User: My target is a rhodanese-like domain-containing protein from Dehalococcoidia, and my binder is a nanobody.

Target sequence: MDNYDIPKITSKELKEALDAGKEFVIIDNRPPAQYREEHIPGAINIHLNTTGDPFERQLTFMSLPADKPVVVYCDCSDESGSLQMASEIRNYRYEIKDVSALILGISQWKGLGYPVAQSES

Starting nanobody: QVQLQESGGGLVQAGGSLRLSCAASGRTDLIKVMAWFRQTPGKEREFVAAIVRSNSSTLYADSVKGRLTISRGNAKNTVSLQMNVLKPDDTAVYYCAALIQLPGEVRLYWGQGTQVTVSS

Modelled complex:
Amino acid sequence: MDNYDIPKITSKELKEALDAGKEFVIIDNRPPAQYREEHIPGAINIHLNTTGDPFERQLTFMSLPADKPVVVYCDCSDESGSLQMASEIRNYRYEIKDVSALILGISQWKGLGYPVAQSES
Amino acid sequence: QVQLQESGGGLVQAGGSLRLSCAASGRTDLIKVMAWFRQTPGKEREFVAAIVRSNSSTLYADSVKGRLTISRGNAKNTVSLQMNVLKPDDTAVYYCAALIQLPGEVRLYWGQGTQVTVSS
Repeated sequence: MDNYDIPKITSKELKEALDAGKEFVIIDNRPPAQYREEHIPGAINIHLNTTGDPFERQLTFMSLPADKPVVVYCDCSDESGSLQMASEIRNYRYEIKDVSALILGISQWKGLGYPVAQSES
Repeated sequence: QVQLQESGGGLVQAGGSLRLSCAASGRTDLIKVMAWFRQTPGKEREFVAAIVRSNSSTLYADSVKGRLTISRGNAKNTVSLQMNVLKPDDTAVYYCAALIQLPGEVRLYWGQGTQVTVSS
């Protein structure tokens, strides 16, 4: 996959946009246990770094809303996992204009003191 | 724990029509997407069509767009694939698939498949 063209945004940019009422599909690409423990409020979990079934991934991306920007995050320092998933989403869903990766993932979000949520079991 | 059963496959002449059906049972309350895939011997399984449960949005592979239609079936938790203007290239085993969305997790379940054969 070629992820050179995927834009990145900061946690501050995302938080400001959310506070201004802009809606996002926020994707947490981390393993489910980490997602359940804490995640950006409103995020859904789609874990990229397993040997996952390509059809499972394909259908998952097909189920995403078409009318909202997408931001993908992980906890990796170079955004490699989130960039890869963002590239996949753009390939399956070319009609979604804004697909981006969150710089420094949930670590930056937490470091700025922004709230996190927990998943109900 | 979703089980899927396809039906409606068979032999049809080119230009003809078939209607496939897929019934889901088990934890069907968690199904987010139902879909059809197909596979010919020696080739990779390929996407055909999907329907999103929450809003009935549909998606199609380019090769079938305009000829094949996925829709919700008459029975609860059933989807249909109406296949019109069939071509020999549509010959394949057709598989029903269901994507189950849990908090933080997805799972994909497959049916056993139904054969569609389009004779020239």

Where does the nanobody sit?

Model: It sits on a helical stretch of the target that presents F55, E56, Q58, L59, T60, M62 and S63. Numbering is sequential along each chain, with no antibody scheme, and both chains have an L59. All structures and binding outcomes here are computed estimates, untested by experiment.

User: Were the binder to carry K32I and L99I, how would it fare against the starting design?

Model: Likely worse. At the start, binder K32 in CDR1 rests against target S63, and binder L99 in CDR3 against target L59 and T60. The variant has no reliably predicted pose, so its new contacts are unknown. Isoleucine branches close to the backbone and may fit poorly at either position, but this trial cannot separate the edits. The starting design remains the current lead.

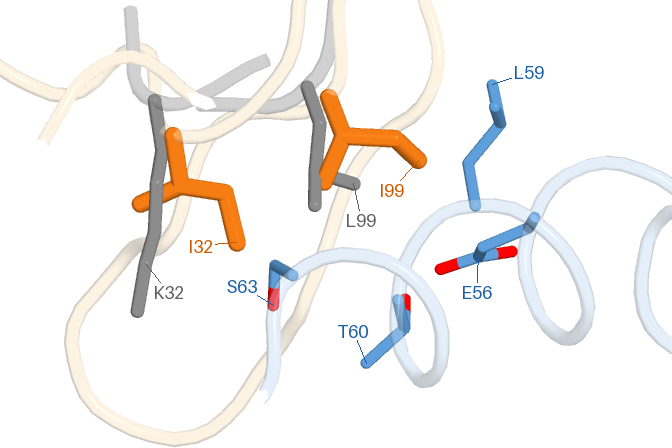
L99I and K32I near target E56, L59, T60 and S63, with old side chains gray, new ones orange and target residues blue. Throughout, dashed lines are the polar contacts of just the one model drawn; the text counts only contacts that most of the models share.

User: Is the L59W and V106F variant a weaker or stronger partner?

Model: Stronger, the prediction suggests. Binder V106 in CDR3 only grazes target E56 and T60, whereas phenylalanine reaches far enough to pack against target I46 and T60. In CDR2, binder W59 keeps leucine's contact with target M62 and adds target R93. The larger rings plausibly bury enough surface to outweigh a lost backbone hydrogen bond between binder L108 and target E56. Both edits enter the current lead.

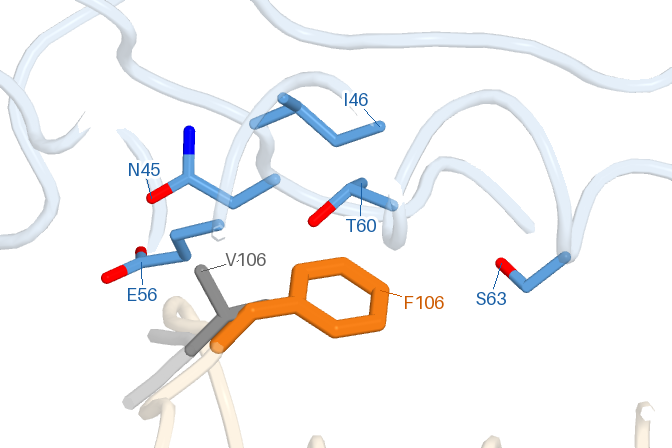
V106F beside target N45, I46, E56, T60 and S63.

User: If the current lead acquires W59F, which way does binding move?

Model: Probably nowhere; predicted binding stays flat. Phenylalanine touches target M62 and R93 just as tryptophan does, so the second ring seems to add little. The current lead keeps W59.

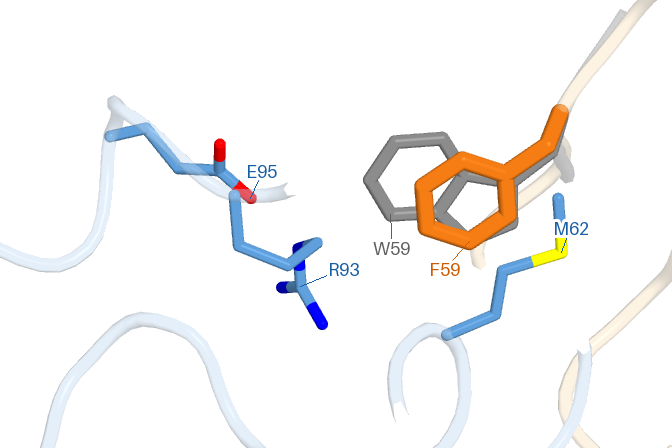
W59F beside target M62, R93 and E95.

User: How would the binder fare with L99K and L108N?

Model: Likely far worse than the current lead. Binder L99 lies against target E56, L59 and T60, and binder L108 against target F55 and E56. No dependable pose emerges for the variant. Although lysine might seem a match for target E56, charged and polar groups are costly to strip of water, and probably suit this largely greasy patch poorly. Both leucines stay.

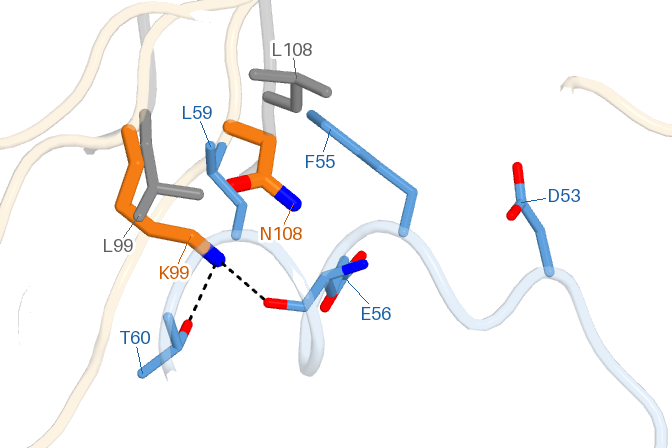
L99K and L108N near target D53, F55, E56, L59 and T60.

User: Does V33Y make a weaker or stronger partner?

Model: Much weaker, by prediction. Binder V33 in CDR1 sits against target S63, and with tyrosine there the nanobody cannot be placed with confidence. As this is a lone edit, the loss belongs to this position, perhaps because there is no room for a large ring so close to the helix. Valine stays.

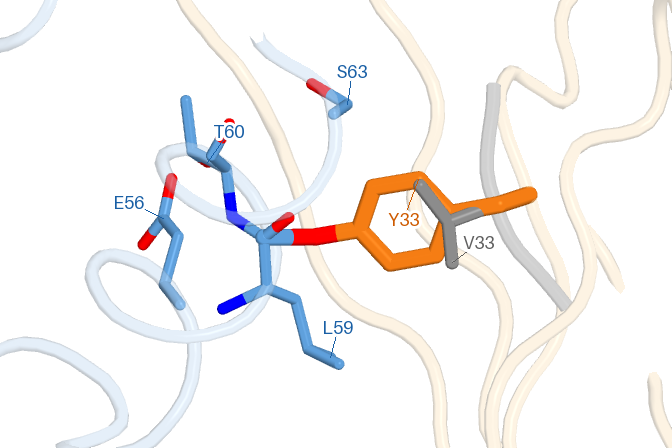
V33Y near target E56, L59, T60 and S63.

User: Suppose the current lead gains G104V and E105K. Where does binding go?

Model: It is expected to stay about level. Binder G104 in CDR3 skims target Y35 and N45, and valine makes fuller contact with that tyrosine. Binder residue 105 hardly reaches target N45 as either glutamate or lysine. This part of the loop seems loosely engaged in this pose, which may be why it tolerates a charge reversal. Neither edit is kept.

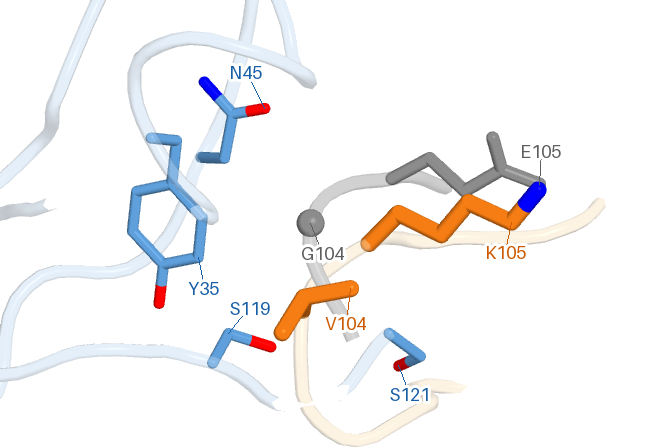
G104V and E105K near target Y35, N45, S119 and S121.

User: Were the binder to carry A35V and L108V, how would it compare?

Model: Likely far worse. Binder residue 35 touches target L59 as either alanine or valine. Binder V108 keeps target E56 but trades target F55 for L59, and binder F47 loses target Q58. The shorter side chain at 108 may fail to reach the phenylalanine, or added bulk at 35 may push against the helix. Both edits are dropped.

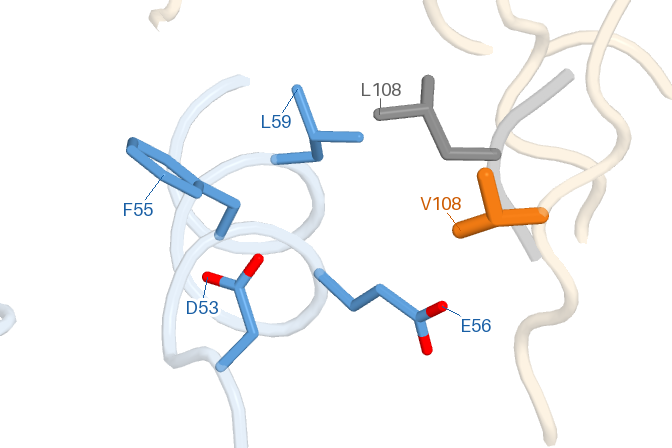
L108V beside target D53, F55, E56 and L59.

User: Is the F106H and L108N variant weaker or stronger?

Model: Far weaker, as modeled. In the current lead, binder F106 covers target I46 and T60, and binder L108 covers target F55 and E56. The variant's pose is too uncertain to read contacts from. Both edits put polar groups where hydrophobic side chains pack, a plausible cause of the loss, and neither is carried forward.

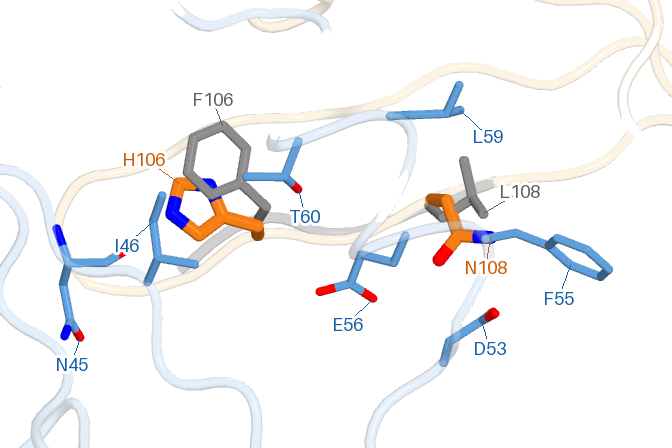
F106H and L108N laid onto the earlier design's pose, near target I46, F55, E56 and T60.

User: With L99I and L108F added, which direction would binding move?

Model: Sharply downward, the prediction says. Binder I99 holds on to target L59 and T60 but gives up E56. Binder F108 meets target E56, L59 and T60 while losing leucine's contact with target F55, and binder F47 parts from target Q58. Both replacements are hydrophobic, so shape appears to matter as well as greasiness. The current lead is unchanged.

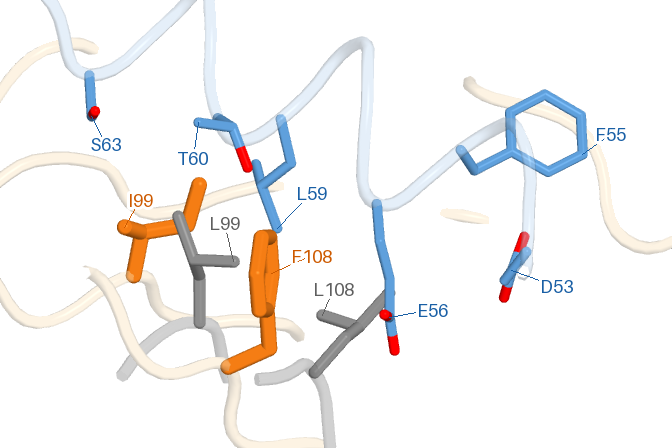
L108F and L99I near target F55, E56, L59 and T60.

User: How would W59L with R107E fare?

Model: Likely better than the current lead. Back to leucine, binder residue 59 keeps target M62 and touches target Y92 in place of R93. Binder R107 only brushes target E56, and E107 has no lasting contact. Elsewhere, binder E105 now packs against target Y35 and R36, and binder A50 takes over from binder F47 on target M62. The gain may come from this resettling of the interface, though neither edit can be credited alone. Both join the current lead.

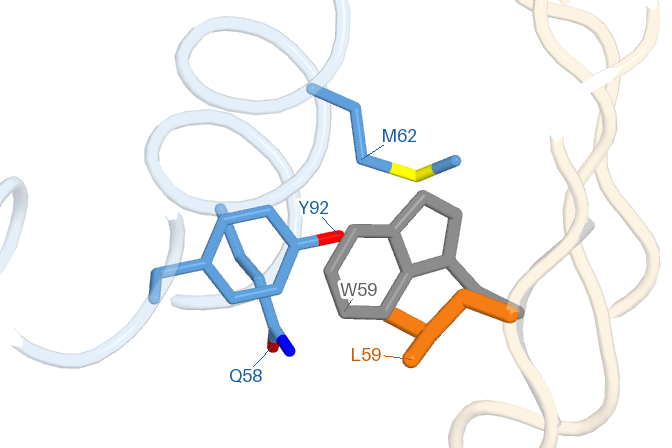
W59L near target Q58, M62 and Y92, with the old binder laid onto the new pose.

User: Is the P103G variant a weaker or stronger partner?

Model: Stronger, according to the prediction. Neither proline nor glycine at this CDR3 position holds a steady contact with the target, and binder L59 even loses target Y92, so the contacts do not explain the gain. Glycine allows backbone angles that proline forbids, which might help its neighbors settle. The current lead takes G103.

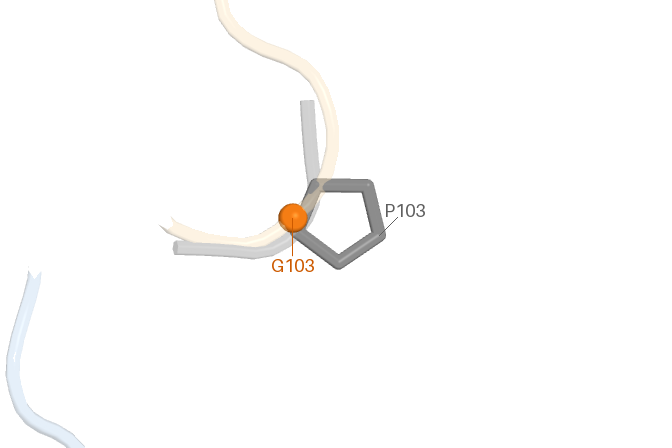
P103G, with no target residue close enough to be drawn.

User: If the current lead acquires G104N and E105R, where does binding move?

Model: Predicted binding falls steeply. Binder G104 makes a backbone-to-backbone hydrogen bond with target N45. Asparagine preserves it, and also packs against and hydrogen bonds to target Y35. Binder E105, however, lies against target Y35 and R36 and forms a salt bridge with the latter, while R105 merely grazes target N45. Binder A50 and V52 also lose target M62 as binder F47 regains it.

Placing a positive charge by target R36 probably does the harm. That fits the earlier tolerance of E105K, which comes in a design without the salt bridge. Neither edit is kept.

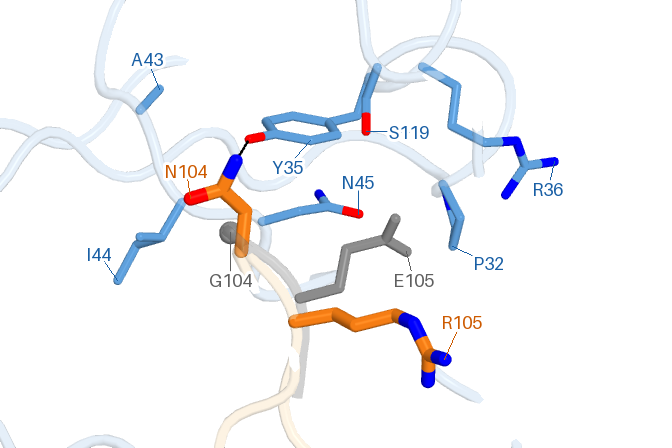
G104N and E105R near target Y35, R36, I44 and N45.

User: Were the binder to carry Q101I and G104N, how would it do?

Model: Likely worse. Binder residue 101 scarcely reaches target I44 before or after. Binder N104 retains the backbone bond to target N45 and adds packing against target I44, while binder F106 picks up target I46. These added contacts do not account for the decline. The loop may prefer glycine's flexibility or a polar residue at 101, and the current lead keeps both.

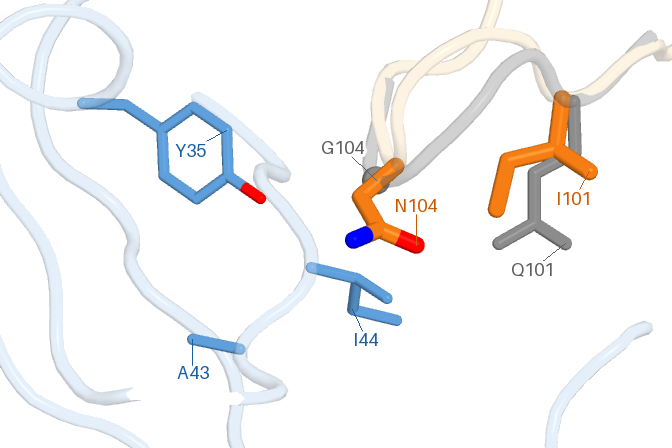
G104N and Q101I near target Y35, A43 and I44.

User: Does F106A give a weaker or stronger partner?

Model: A weaker one is expected. In the current lead, binder F106 spans target I44 on a strand and T60 on the helix. Alanine makes only glancing contact with target E56 and T60, and binder L59 regaining target Y92 does not compensate. This trial isolates the ring and suggests that it fills useful space between strand and helix. F106 stays.

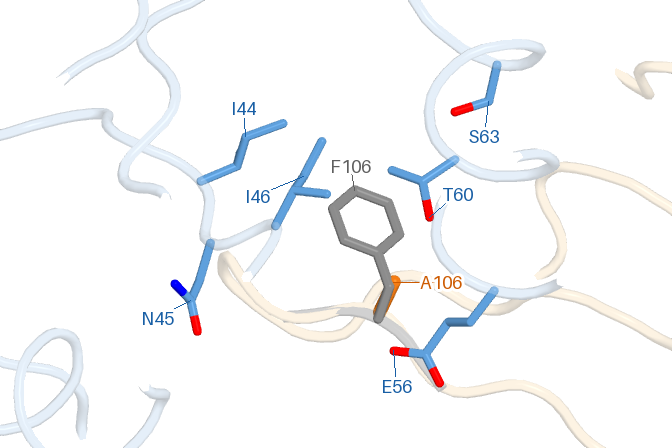
F106A near target I44, I46, E56 and T60.

User: Which way would binding go with E105V and F106K?

Model: Far downward, by prediction. Valine cannot reproduce binder E105's salt bridge to target R36, and lysine puts a charge where binder F106 rests on target I44 and T60. Either could be costly, but the variant lacks a trustworthy pose, so this is inference from the old contacts. Both edits are left behind.

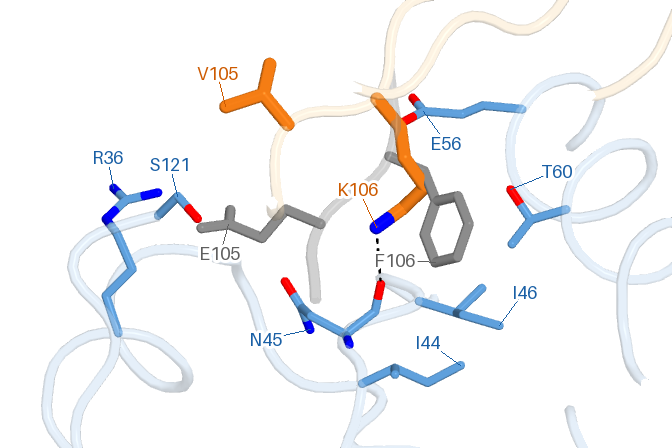
F106K and E105V near target R36, I44, I46 and T60.

User: How would a binder with L99W and G104H fare?

Model: Likely far worse than the current lead. Binder L99 fits against target E56, L59 and T60, and binder G104 bonds to the backbone of target N45. With these edits, the placement of the nanobody becomes uncertain. Tryptophan may crowd the helix, or histidine may disturb the loop. Neither is adopted.

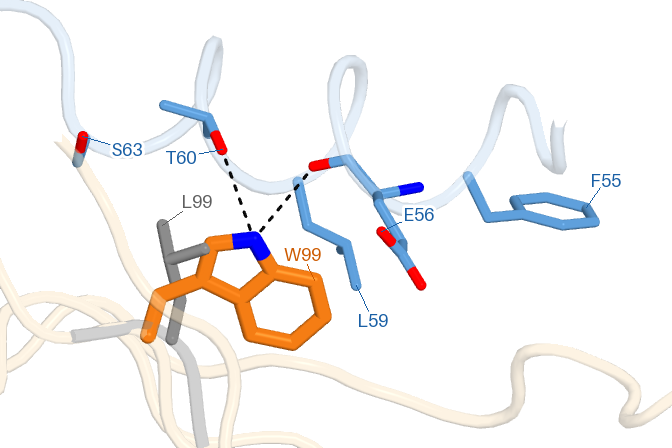
L99W near target F55, E56, L59, T60 and S63.

User: Is the L108Y variant a weaker or stronger partner?

Model: Much weaker, as computed. Binder L108 packs against target F55 and E56. Tyrosine lies against target E56 and L59 and hydrogen bonds to target T60 and the E56 backbone, while binder F106 gains target I46. Yet both residue 108 and binder W110 lose target F55, and the new bonds apparently cannot make up for that. Valine and phenylalanine at 108 also lose F55, which supports this reading. Leucine stays.

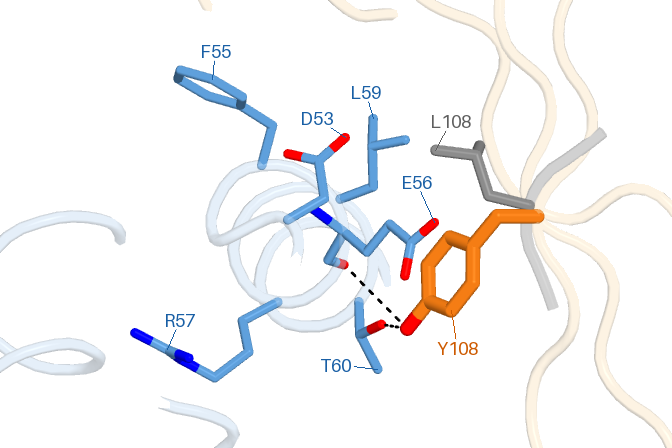
L108Y near target F55, E56, L59 and T60.

User: Which design comes out best overall?

Model: The one carrying P103G, V106F and R107E, with binder position 59 back at its original leucine. It is predicted to bind far better than the start, and its modeled interface is a confident one.

Final nanobody: QVQLQESGGGLVQAGGSLRLSCAASGRTDLIKVMAWFRQTPGKEREFVAAIVRSNSSTLYADSVKGRLTISRGNAKNTVSLQMNVLKPDDTAVYYCAALIQLGGEFELYWGQGTQVTVSS

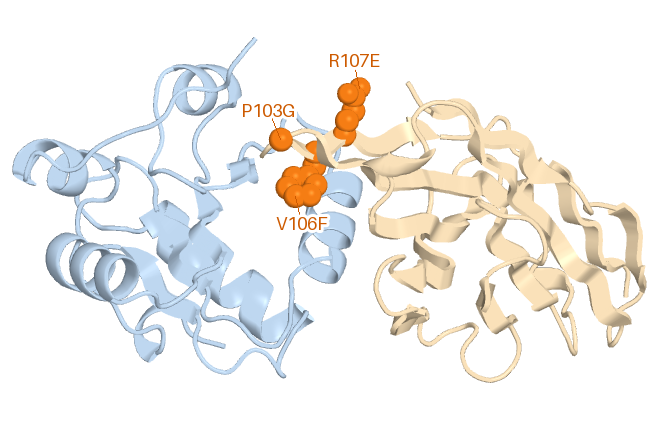
The whole final complex, with the target pale blue, the binder pale orange and side chains that differ from the start as orange spheres.

User: What does this target want from a binder?

Model: The predictions favor a closely fitted hydrophobic surface over its helix. Binder F37, R45, L108 and W110 surround target F55, with W110 also hydrogen bonding to target D53. Binder V33, A35, F37 and L99 meet target L59, and binder A50, V52 and L59 cover target M62. Leucine is preferred at 99 and 108, and small side chains at 33 and 35, although the evidence for 99 and 35 comes only from paired edits. Binder position 59 appears more forgiving.

Beside that core, they favor a large hydrophobic ring at binder 106, glutamate at 105 to pair with target R36, and a backbone hydrogen bond from binder 104 to target N45. Glycine at 103 seems to help indirectly, as glutamate at 107 may.

They argue against bulk at binder 33, polar or charged replacements at 99, 106 and 108, a positive charge at 105 once it faces target R36, and trading the packing around target F55 for extra hydrogen bonds.